# Side-chain changes at the interface of a minibinder and a Flavobacterium DUF4468 protein

The starting design is a 65-residue minibinder that rests against its target, a DUF4468 domain-containing protein from Flavobacterium, through its third and fourth helices and nearby loops. None of the binders described here was made or assayed, so all structures and effects on binding are predictions.

Target sequence: MKKYLLFLVFITLNSFAQNHHFKAERKEVFWQMAFKTSETDVPNLIDKNHTKITVNKEDNTGKGASLNCDCKGGGWYFEQSFDLSFSIELSEGKYQVTVYNIIFDGESEDNNNNRLENYVLRLGQNVFHPTEKNLKNLMCLETYFIKLFKTPAAESTEW

Starting binder sequence: DFEEFLSQIDLRNEAAAEALFERAFGPDYRKIFPMFVRRDADGRLVYSPRGRKNLEYFYENDRDQ

Backbone model:
């Protein structure tokens, strides 16, 4: 048996996450990703990274308002501005960000019904739409979240 | 055809409009109904500000199939 074939299988098994770092629980969608870093002031670095992101350093929670991921071709809602909430969990040599309450609202005050889960989950389920369009939308959004939350010296973990 | 589906909706006949939405999206349509419509100050059913765009999205991507 060829050792390259075993290595290829091992590599492909490690890349199975099709929803990237998005998860669905109780019909709500959140994004969760861990980063390795030697930096000691991660909440302040995240707070400074984007003018529309604010961190509460007493509990390492935060909000983003009127964000735009510039994701094209995914559906009209991805072209709208959105709000989010997040939390930062610190540990030695790493941090984890959880992003939740992702709401596409533009400038209308009645947009609470435009939550991310309403577009990306099958109606009434904790199951993501299995379409390539939905996967591309989630990939674009994850790329944007990494830009928001990855500090300069951080490296994403492989999980 | 979304334009034809849209032309069948008459929000002045709420029971017929809800029946049409249920036929299109299934029994869970009530969870997304507020994304399409709202009540105006007179209590009449009208499209929400993004209601037509949301309706088009769900017609294209989440019909009861």
């Amino acid at each position: 048996m060829k050792k390259y074939l075993l290595f290829l299988v091992f590599i492909t098994l490690n890349s199975f996450a099709q929803n990237h770092h998005f998860k669905a629980e109780r019909k709500e969608v959140f994004w969760q990703m861990a980063f390795k870093t030697s930096e000691t002031d991660v909440p302040n670095l995240i707070d400074k990274n984007h003018t529309k992101i604010t961190v509460n350093k007493e509990d390492n929670t935060g909000k983003g308002a009127s964000l735009n991921c510039d994701c094209k071709g995914g559906g009209w809602y991805f072209e709208q501005s959105f709000d989010l909430s997040f939390s930062i969990e610190l540990s030695e040599g790493k941090y984890q960000v959880t992003v939740y309450n992702i709401i596409f609202d533009g400038e209308s005050e009645d947009n609470n019904n435009n939550r991310l889960e309403n577009y990306v989950l099958r109606l009434g389920q904790n199951v993501f739409h299995p379409t390539e369009k939905n996967l591309k939308n989630l990939m674009c959004l994850e790329t944007y979240f990494i830009k928001l939350f990855k500090t300069p010296a951080a490296e994403s973990t492989e999980w | 055809d979304f334009e034809e589906f849209l032309s069948q909706i008459d929000l002045r006949n709420e029971a017929a409009a809800e029946a049409l939405f249920e036929r299109a999206f299934g029994p869970d349509y009530r969870k997304i109904f507020p994304m399409f419509v709202r009540r105006d100050a007179d209590g009449r059913l009208v499209y929400s500000p993004r209601g037509r765009k949301n309706l088009e999205y769900f017609y294209e991507n989440d019909r009861d199939q």

On the binder's third helix, I32 lies against target L123, and M35 against target N113, N118 and Y119. The fourth helix presents K53, N54, Y57 and F58 to a largely aromatic target surface that includes W76, Y77 and Y119, while the binder's D62 reaches target H129. Each variant adds mutations to the best binder so far, called the incumbent, and is compared with it.

## 1. K31R and D62Y

K31, on the third helix, sits near the like charge of target K27, and D62, on the fourth, rests against target H129. Together, K31R and D62Y are predicted to be tolerated, with no clear gain, and the starting design remains the incumbent.

R31 touches target G124 but still faces a positive charge. Y62 keeps the H129 contact and hydrogen-bonds to the backbone of target Y119. These additions apparently bring little net benefit.

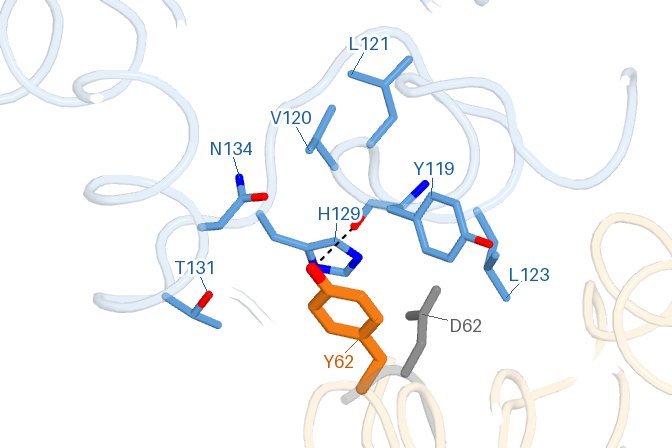
D62Y, with the old side chain in gray, the new one in orange, and target residues including Y119 and H129 in blue. The close-ups each come from a single predicted structure, whose polar contacts are dashed; the description keeps to bonds found in a majority of the models.

## 2. I32V

I32V removes a methyl group from a third-helix side chain that lies against target L123. The mutation is expected to enhance affinity, and the variant becomes the incumbent.

V32 touches target N118 as well as L123. Elsewhere, the binder's D62 exchanges packing for a hydrogen bond with target H129, and its F58 loses contact with target Y119. The smaller side chain may let the helix settle more comfortably while staying hydrophobic.

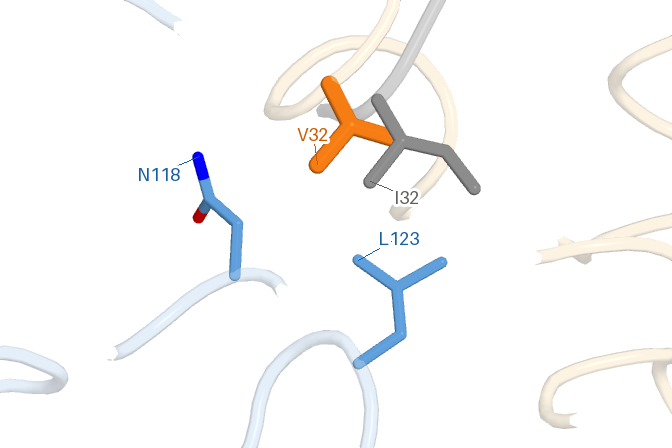
I32V beside target N118 and L123.

## 3. P34G, M35V and Q65D

On the third helix, P34 touches target N113, and M35 spans target N113, N118 and Y119. The terminal Q65 has no stable partner. The combination of P34G, M35V and Q65D is predicted to be damaging and is set aside.

G34 forms a backbone hydrogen bond to target N113, but V35 reaches only N113, and D65 remains unengaged. The binder's N54 also trades its hydrogen bond to target Y119 for one to W76. Losing methionine's reach is a plausible cause, though the mutations are not separated here.

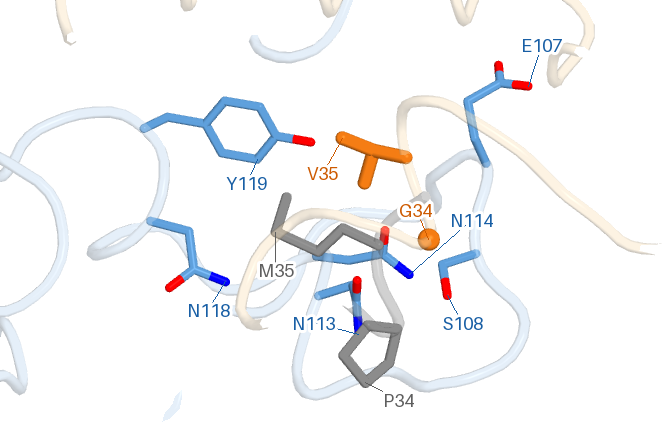
M35V and P34G near target N113, N118 and Y119.

## 4. P34L

P34L replaces the compact proline beside target N113 with a larger, branched side chain. Affinity is expected to fall sharply, so the incumbent stands.

The variant has no reliably modelled binding arrangement. Leucine may be too bulky here or may alter the local backbone, but there are no contacts from which to judge.

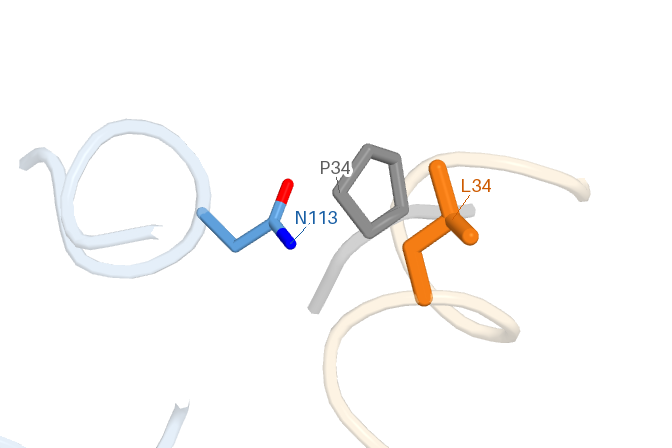
P34L beside target N113.

## 5. N61Q, D62Y and Q65D

Near the end of the fourth helix, N61 only grazes target H129, while D62 hydrogen-bonds to H129 and the backbone of target L123. Q65 is still unpaired. N61Q, D62Y and Q65D are jointly predicted to be advantageous, and all three pass into the new incumbent.

Q61, longer by a methylene, hydrogen-bonds to target T131, N134 and the Y119 backbone, and packs against H129 and T131. Y62 keeps the bond to L123 and lies against H129. D65 forms a salt bridge with target R122, hydrogen-bonds to H129 and touches P130. The binder's Y57 gives up its bond to the Y119 backbone but gains contacts with target G75, Y77 and K133.

The gain probably reflects this wider network. D62Y and Q65D both appeared in earlier variants that brought no improvement, which suggests that context matters but does not isolate N61Q.

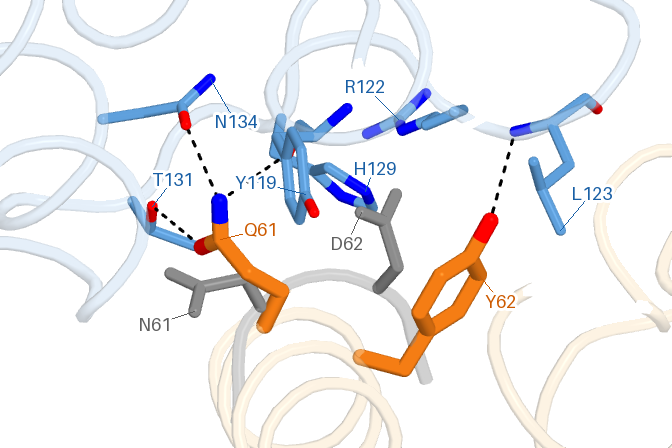
D62Y and N61Q near target Y119, L123, H129, T131 and N134, with the old binder laid onto the new pose.

## 6. R50I

R50, in the loop before the fourth helix, packs against target W76 and E107 and hydrogen-bonds to target Q80. R50I is predicted to be severely damaging and is not retained.

I50 makes only glancing contact with target E107 and S108, and the binder's V32 and M35 both lose target N118. A branched aliphatic group seems a poor substitute for arginine, whose flat, polar end suits an aromatic ring in polar surroundings.

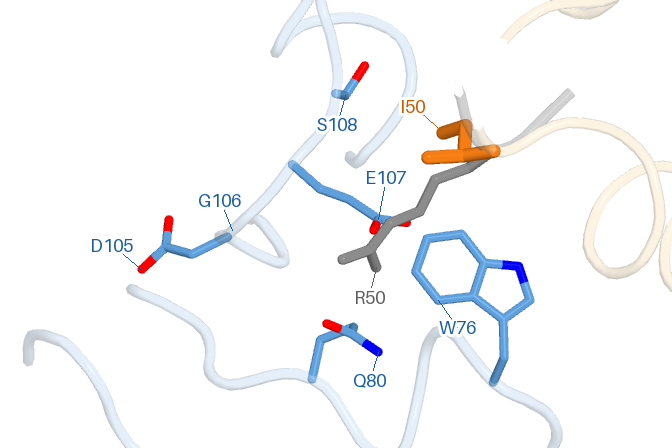
R50I among target W76, Q80, E107 and S108.

## 7. P34Q and E60D

P34 now brushes target N113 only lightly, and E60, on the fourth helix, forms a salt bridge with target K133. Introducing P34Q and E60D is expected to reduce affinity greatly, leaving the incumbent in place.

D60 preserves the salt bridge, whereas Q34 finds no lasting partner. The binder's D28, V32 and P49 lose contact with target G124, N118 and E107, respectively. The contacts do not clearly explain so large an effect, although P34L also points to a dislike of larger residues at position 34.

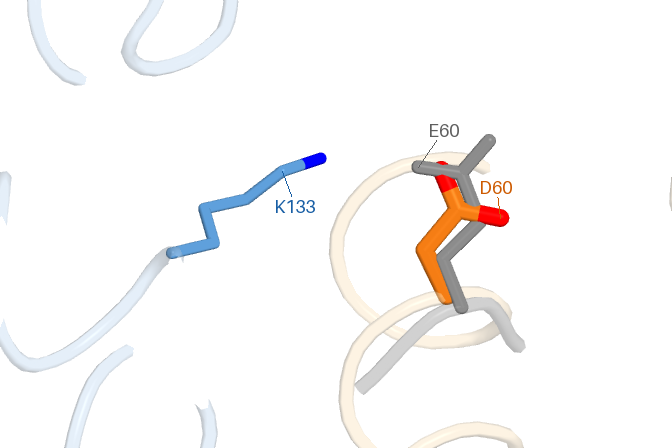
E60D beside target K133.

## 8. K31E, V32I and D65Q

K31E reverses the charge facing target K27. V32I restores isoleucine at the contact with target N118 and L123, and D65Q neutralizes the residue that engages target R122, H129 and P130. The set is predicted to be damaging and is discarded.

E31 gains a salt bridge with K27 and a hydrogen bond to the backbone of target G124. However, I32 loses N118, and Q65 only skims R122 and H129. The two reversions probably outweigh any benefit from the new charge pair.

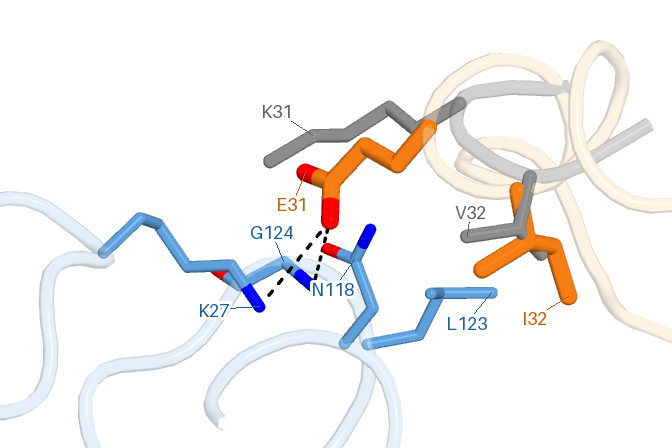
K31E and V32I near target K27, N118, L123 and G124.

## 9. N54Y

N54, on the fourth helix, hydrogen-bonds to target W76 and Y119 and packs against W76. A large loss of affinity is expected for N54Y, and the incumbent is unchanged.

No dependable model of the complex emerges. Asparagine's small amide can both donate and accept hydrogen bonds between these rings, and tyrosine probably cannot fit the same space or reproduce that geometry.

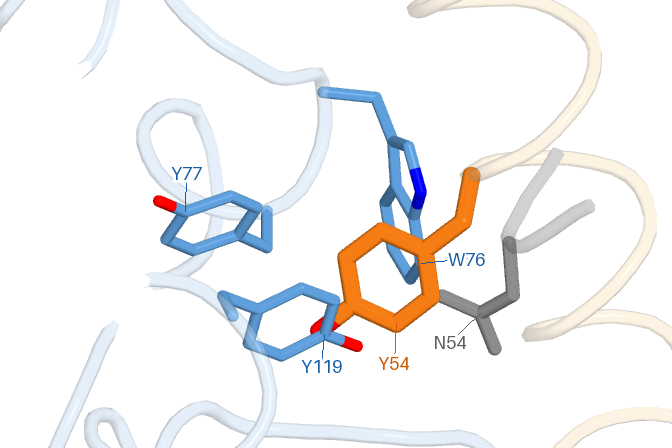
N54Y near target W76, Y77 and Y119, with the variant laid onto the earlier design's pose.

## 10. P49E

P49 is a loop residue resting on target E107. P49E is predicted to be tolerated but offers no advantage, so proline stays.

E49 hydrogen-bonds to E107 through its backbone, while bringing two negative charges close together. The bond and the repulsion may roughly cancel.

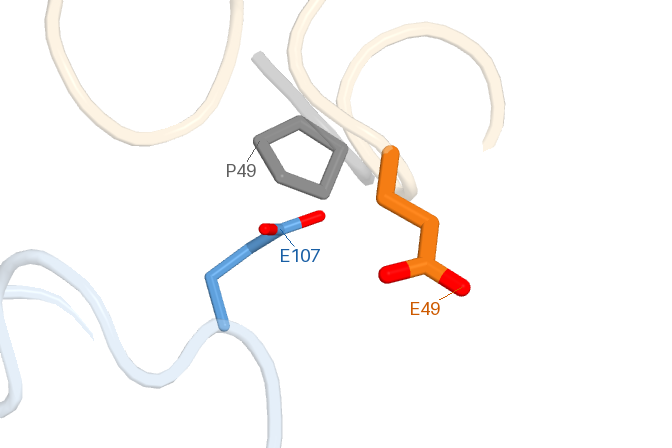
P49E beside target E107.

## 11. V32A, R50A and Q61N

V32A, R50A and Q61N each shorten a side chain. V32 contacts target N118 and L123, R50 contacts target W76, Q80 and E107, and Q61 bonds to target Y119, T131 and N134. The variant is predicted to be highly damaging and goes no further.

A32 retains only L123, A50 retains only W76, and N61 is left with faint contacts to target T131 and K133. The salt bridge from the binder's E60 to K133 also disappears. Thinning several parts of the interface at once likely explains the result, with no single mutation identifiable as the cause.

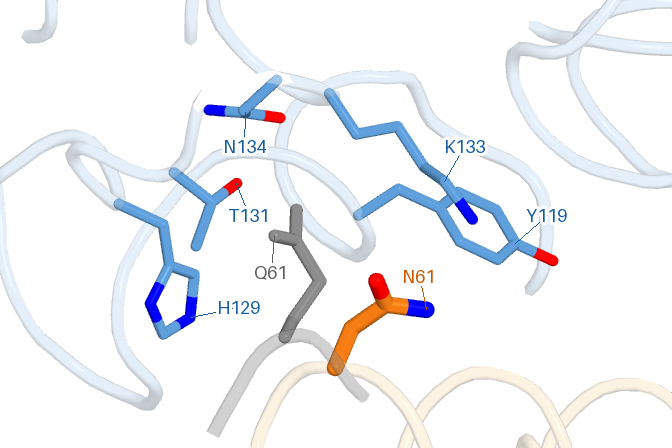
Q61N near target Y119, H129, T131, K133 and N134.

## 12. K31R

K31R now appears alone, at the lysine close to target K27. Predicted affinity is essentially unchanged, and the mutation is not adopted.

Arginine preserves the pairing of like charges and adds no steady contact, which is consistent with a neutral exchange.

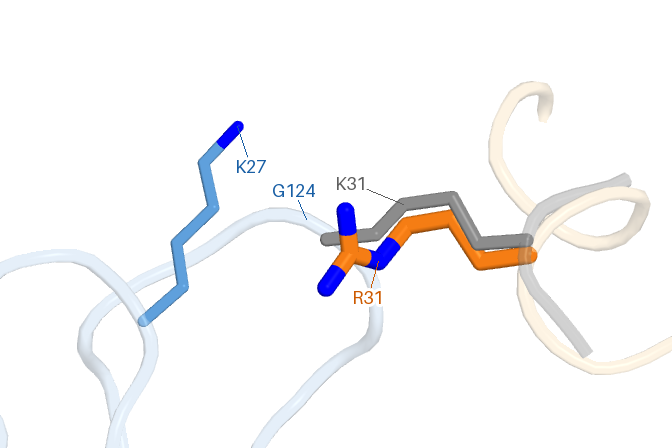
K31R near target K27 and G124.

## 13. P34G and R50H

P34G removes the ring that grazes target N113, and R50H replaces the arginine touching target W76, Q80 and E107. The pair is expected to enhance affinity, and both mutations enter the incumbent.

G34 remains in light contact with N113, and H50 keeps only the W76 packing, so the contacts do not account for the gain. Histidine's flat, polar ring may suit tryptophan, or glycine may ease the backbone, but neither mutation is tried alone. The hydrogen bond to Q80 appears dispensable in this setting.

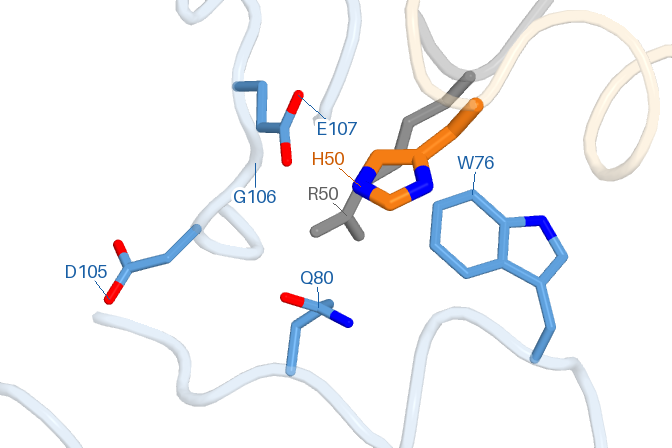
R50H near target W76, Q80 and E107.

## 14. D28S and K31E

The loop residue D28 lies against target L123 and G124, while K31 now makes only slight contact with target K27 and N113. D28S with K31E is predicted to be tolerated, without displacing the incumbent.

S28 keeps L123 but loses G124, and E31 again forms a salt bridge with K27. The effects may offset each other, or this charge pair at the edge of the interface may be worth little.

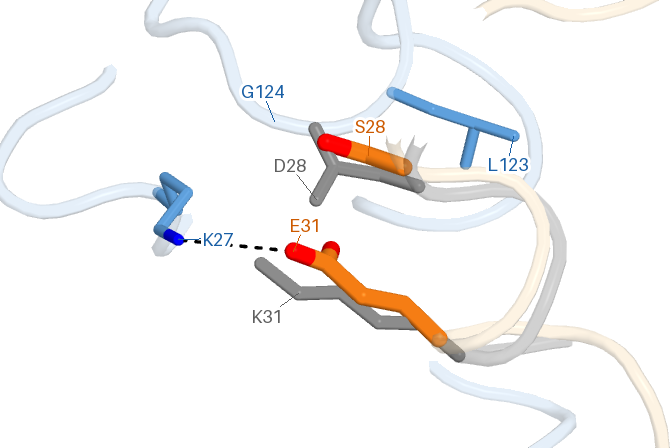
D28S and K31E near target K27, L123 and G124.

## 15. M35K and N54H

M35K puts a charge on the side chain covering target N113, N118 and Y119, and N54H replaces the amide bonded to target W76 and Y119. These mutations are expected to reduce affinity substantially and are dropped.

K35 scarcely reaches N113 and N118. H54 packs against W76 and bonds to target Y77, but loses asparagine's original hydrogen bonds, and the binder's H50 parts from W76. Both mutated positions lose target Y119, which may be central to the decline.

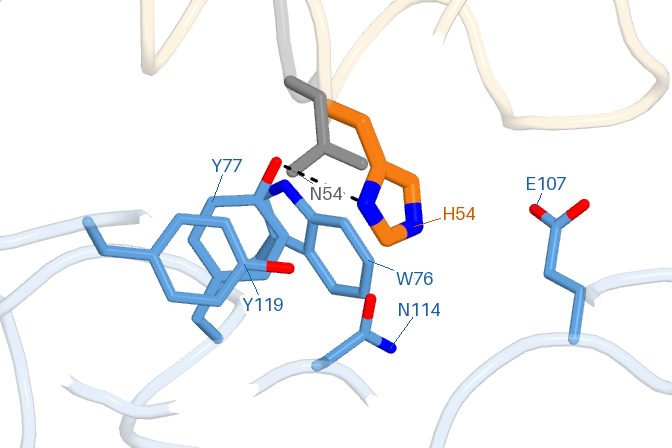
N54H among target W76, Y77 and Y119.

## 16. M35N, N54V and Y57Q

M35 and N54 both contact target Y119, with N54 also bonded to target W76. Y57, on the fourth helix, packs against target G75, Y77, Y119 and K133 and hydrogen-bonds to Y77 and N137. M35N, N54V and Y57Q together are predicted to be severely damaging, and the incumbent is kept.

The binder can no longer be placed with confidence. Losing a long nonpolar side chain, a hydrogen-bonding amide and an aromatic ring probably strips away much of the packing and bonding around target Y119.

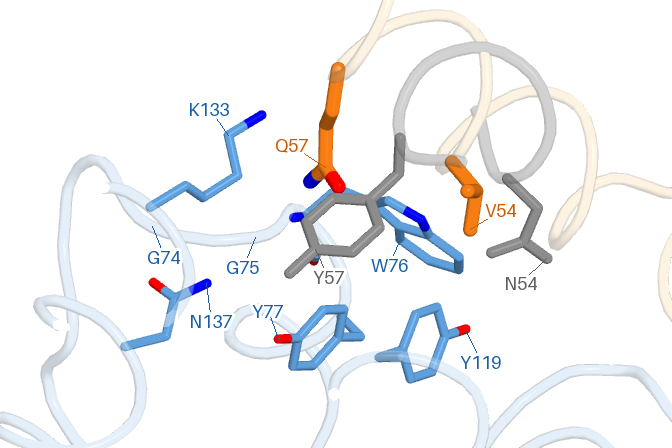
Y57Q and N54V near target W76, Y77, Y119 and N137, with the variant laid onto the earlier design's pose.

## 17. F58E, E60V and Y62N

Along the fourth helix, F58 packs against target Y119 and L123, E60 pairs with target K133, and Y62 engages target H129 and the L123 backbone. With F58E, E60V and Y62N, affinity is expected to drop steeply, and none is carried forward.

The modelled placement is too uncertain to interpret. A carboxylate on a hydrophobic patch is a likely liability, but the removal of the salt bridge partner and the tyrosine ring could also contribute.

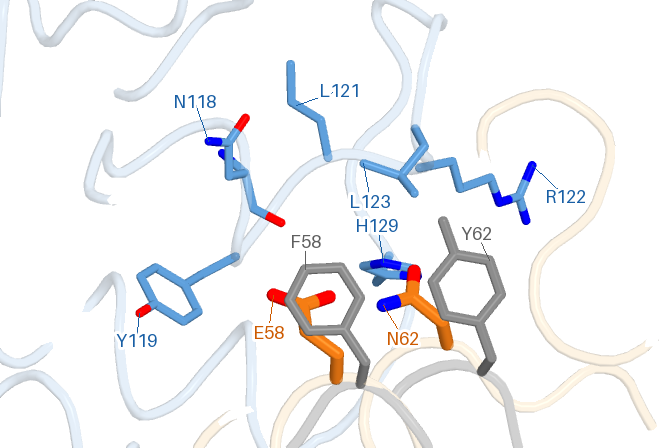
Y62N and F58E near target Y119, L123 and H129, with the variant laid onto the earlier design's pose.

## 18. P49N and F58N

P49N alters the loop contact with target E107, and F58N replaces the ring lying on target Y119 and L123. The pair is predicted to be strongly damaging, so the incumbent is retained.

Again, no trustworthy binding arrangement is obtained. Because position 49 accepted glutamate earlier, loss of the phenylalanine is the likelier cause, although it is not isolated.

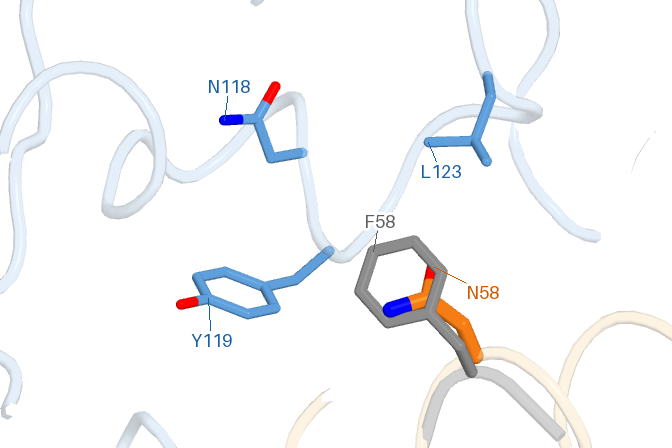
F58N near target N118, Y119 and L123.

## The resulting design and what the target favors

The best design overall is variant 13, which carries I32V, P34G, R50H, N61Q, D62Y and Q65D. It is predicted to bind far better than the starting design, through a confidently modelled interface.

Final binder sequence: DFEEFLSQIDLRNEAAAEALFERAFGPDYRKVFGMFVRRDADGRLVYSPHGRKNLEYFYEQYRDD

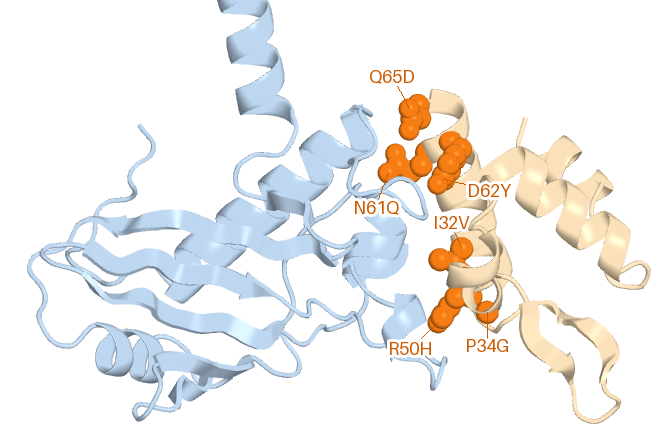
The final complex, with the target in pale blue, the binder in pale orange and the side chains that differ from the start as orange spheres.

The predictions favor an interface built around target W76, Y119 and L123. On the binder, this means a small amide at position 54, aromatic rings at 57 and 58, methionine's long nonpolar reach at 35 and a compact valine at 32. Position 50 does well with arginine or histidine against target W76, and position 34 with proline or glycine. The support for positions 35, 57 and 58 comes from their contacts and from combined mutations.

At the binder's C-terminal end, the predictions favor Q61, Y62 and D65 as a group, supplying hydrogen bonds, ring packing and a negative charge to target R122, H129, T131 and N134. The binder's E60 complements target K133, while positions 28, 31 and 49 appear more permissive.

The changes to avoid, on the same computed evidence, are larger side chains at 34, isoleucine at 50, bulk at 54, and probably polar replacements at 35 or 58 and shortening at 61. An added salt bridge or hydrogen bond does not by itself ensure higher predicted affinity, particularly when other contacts are lost with it.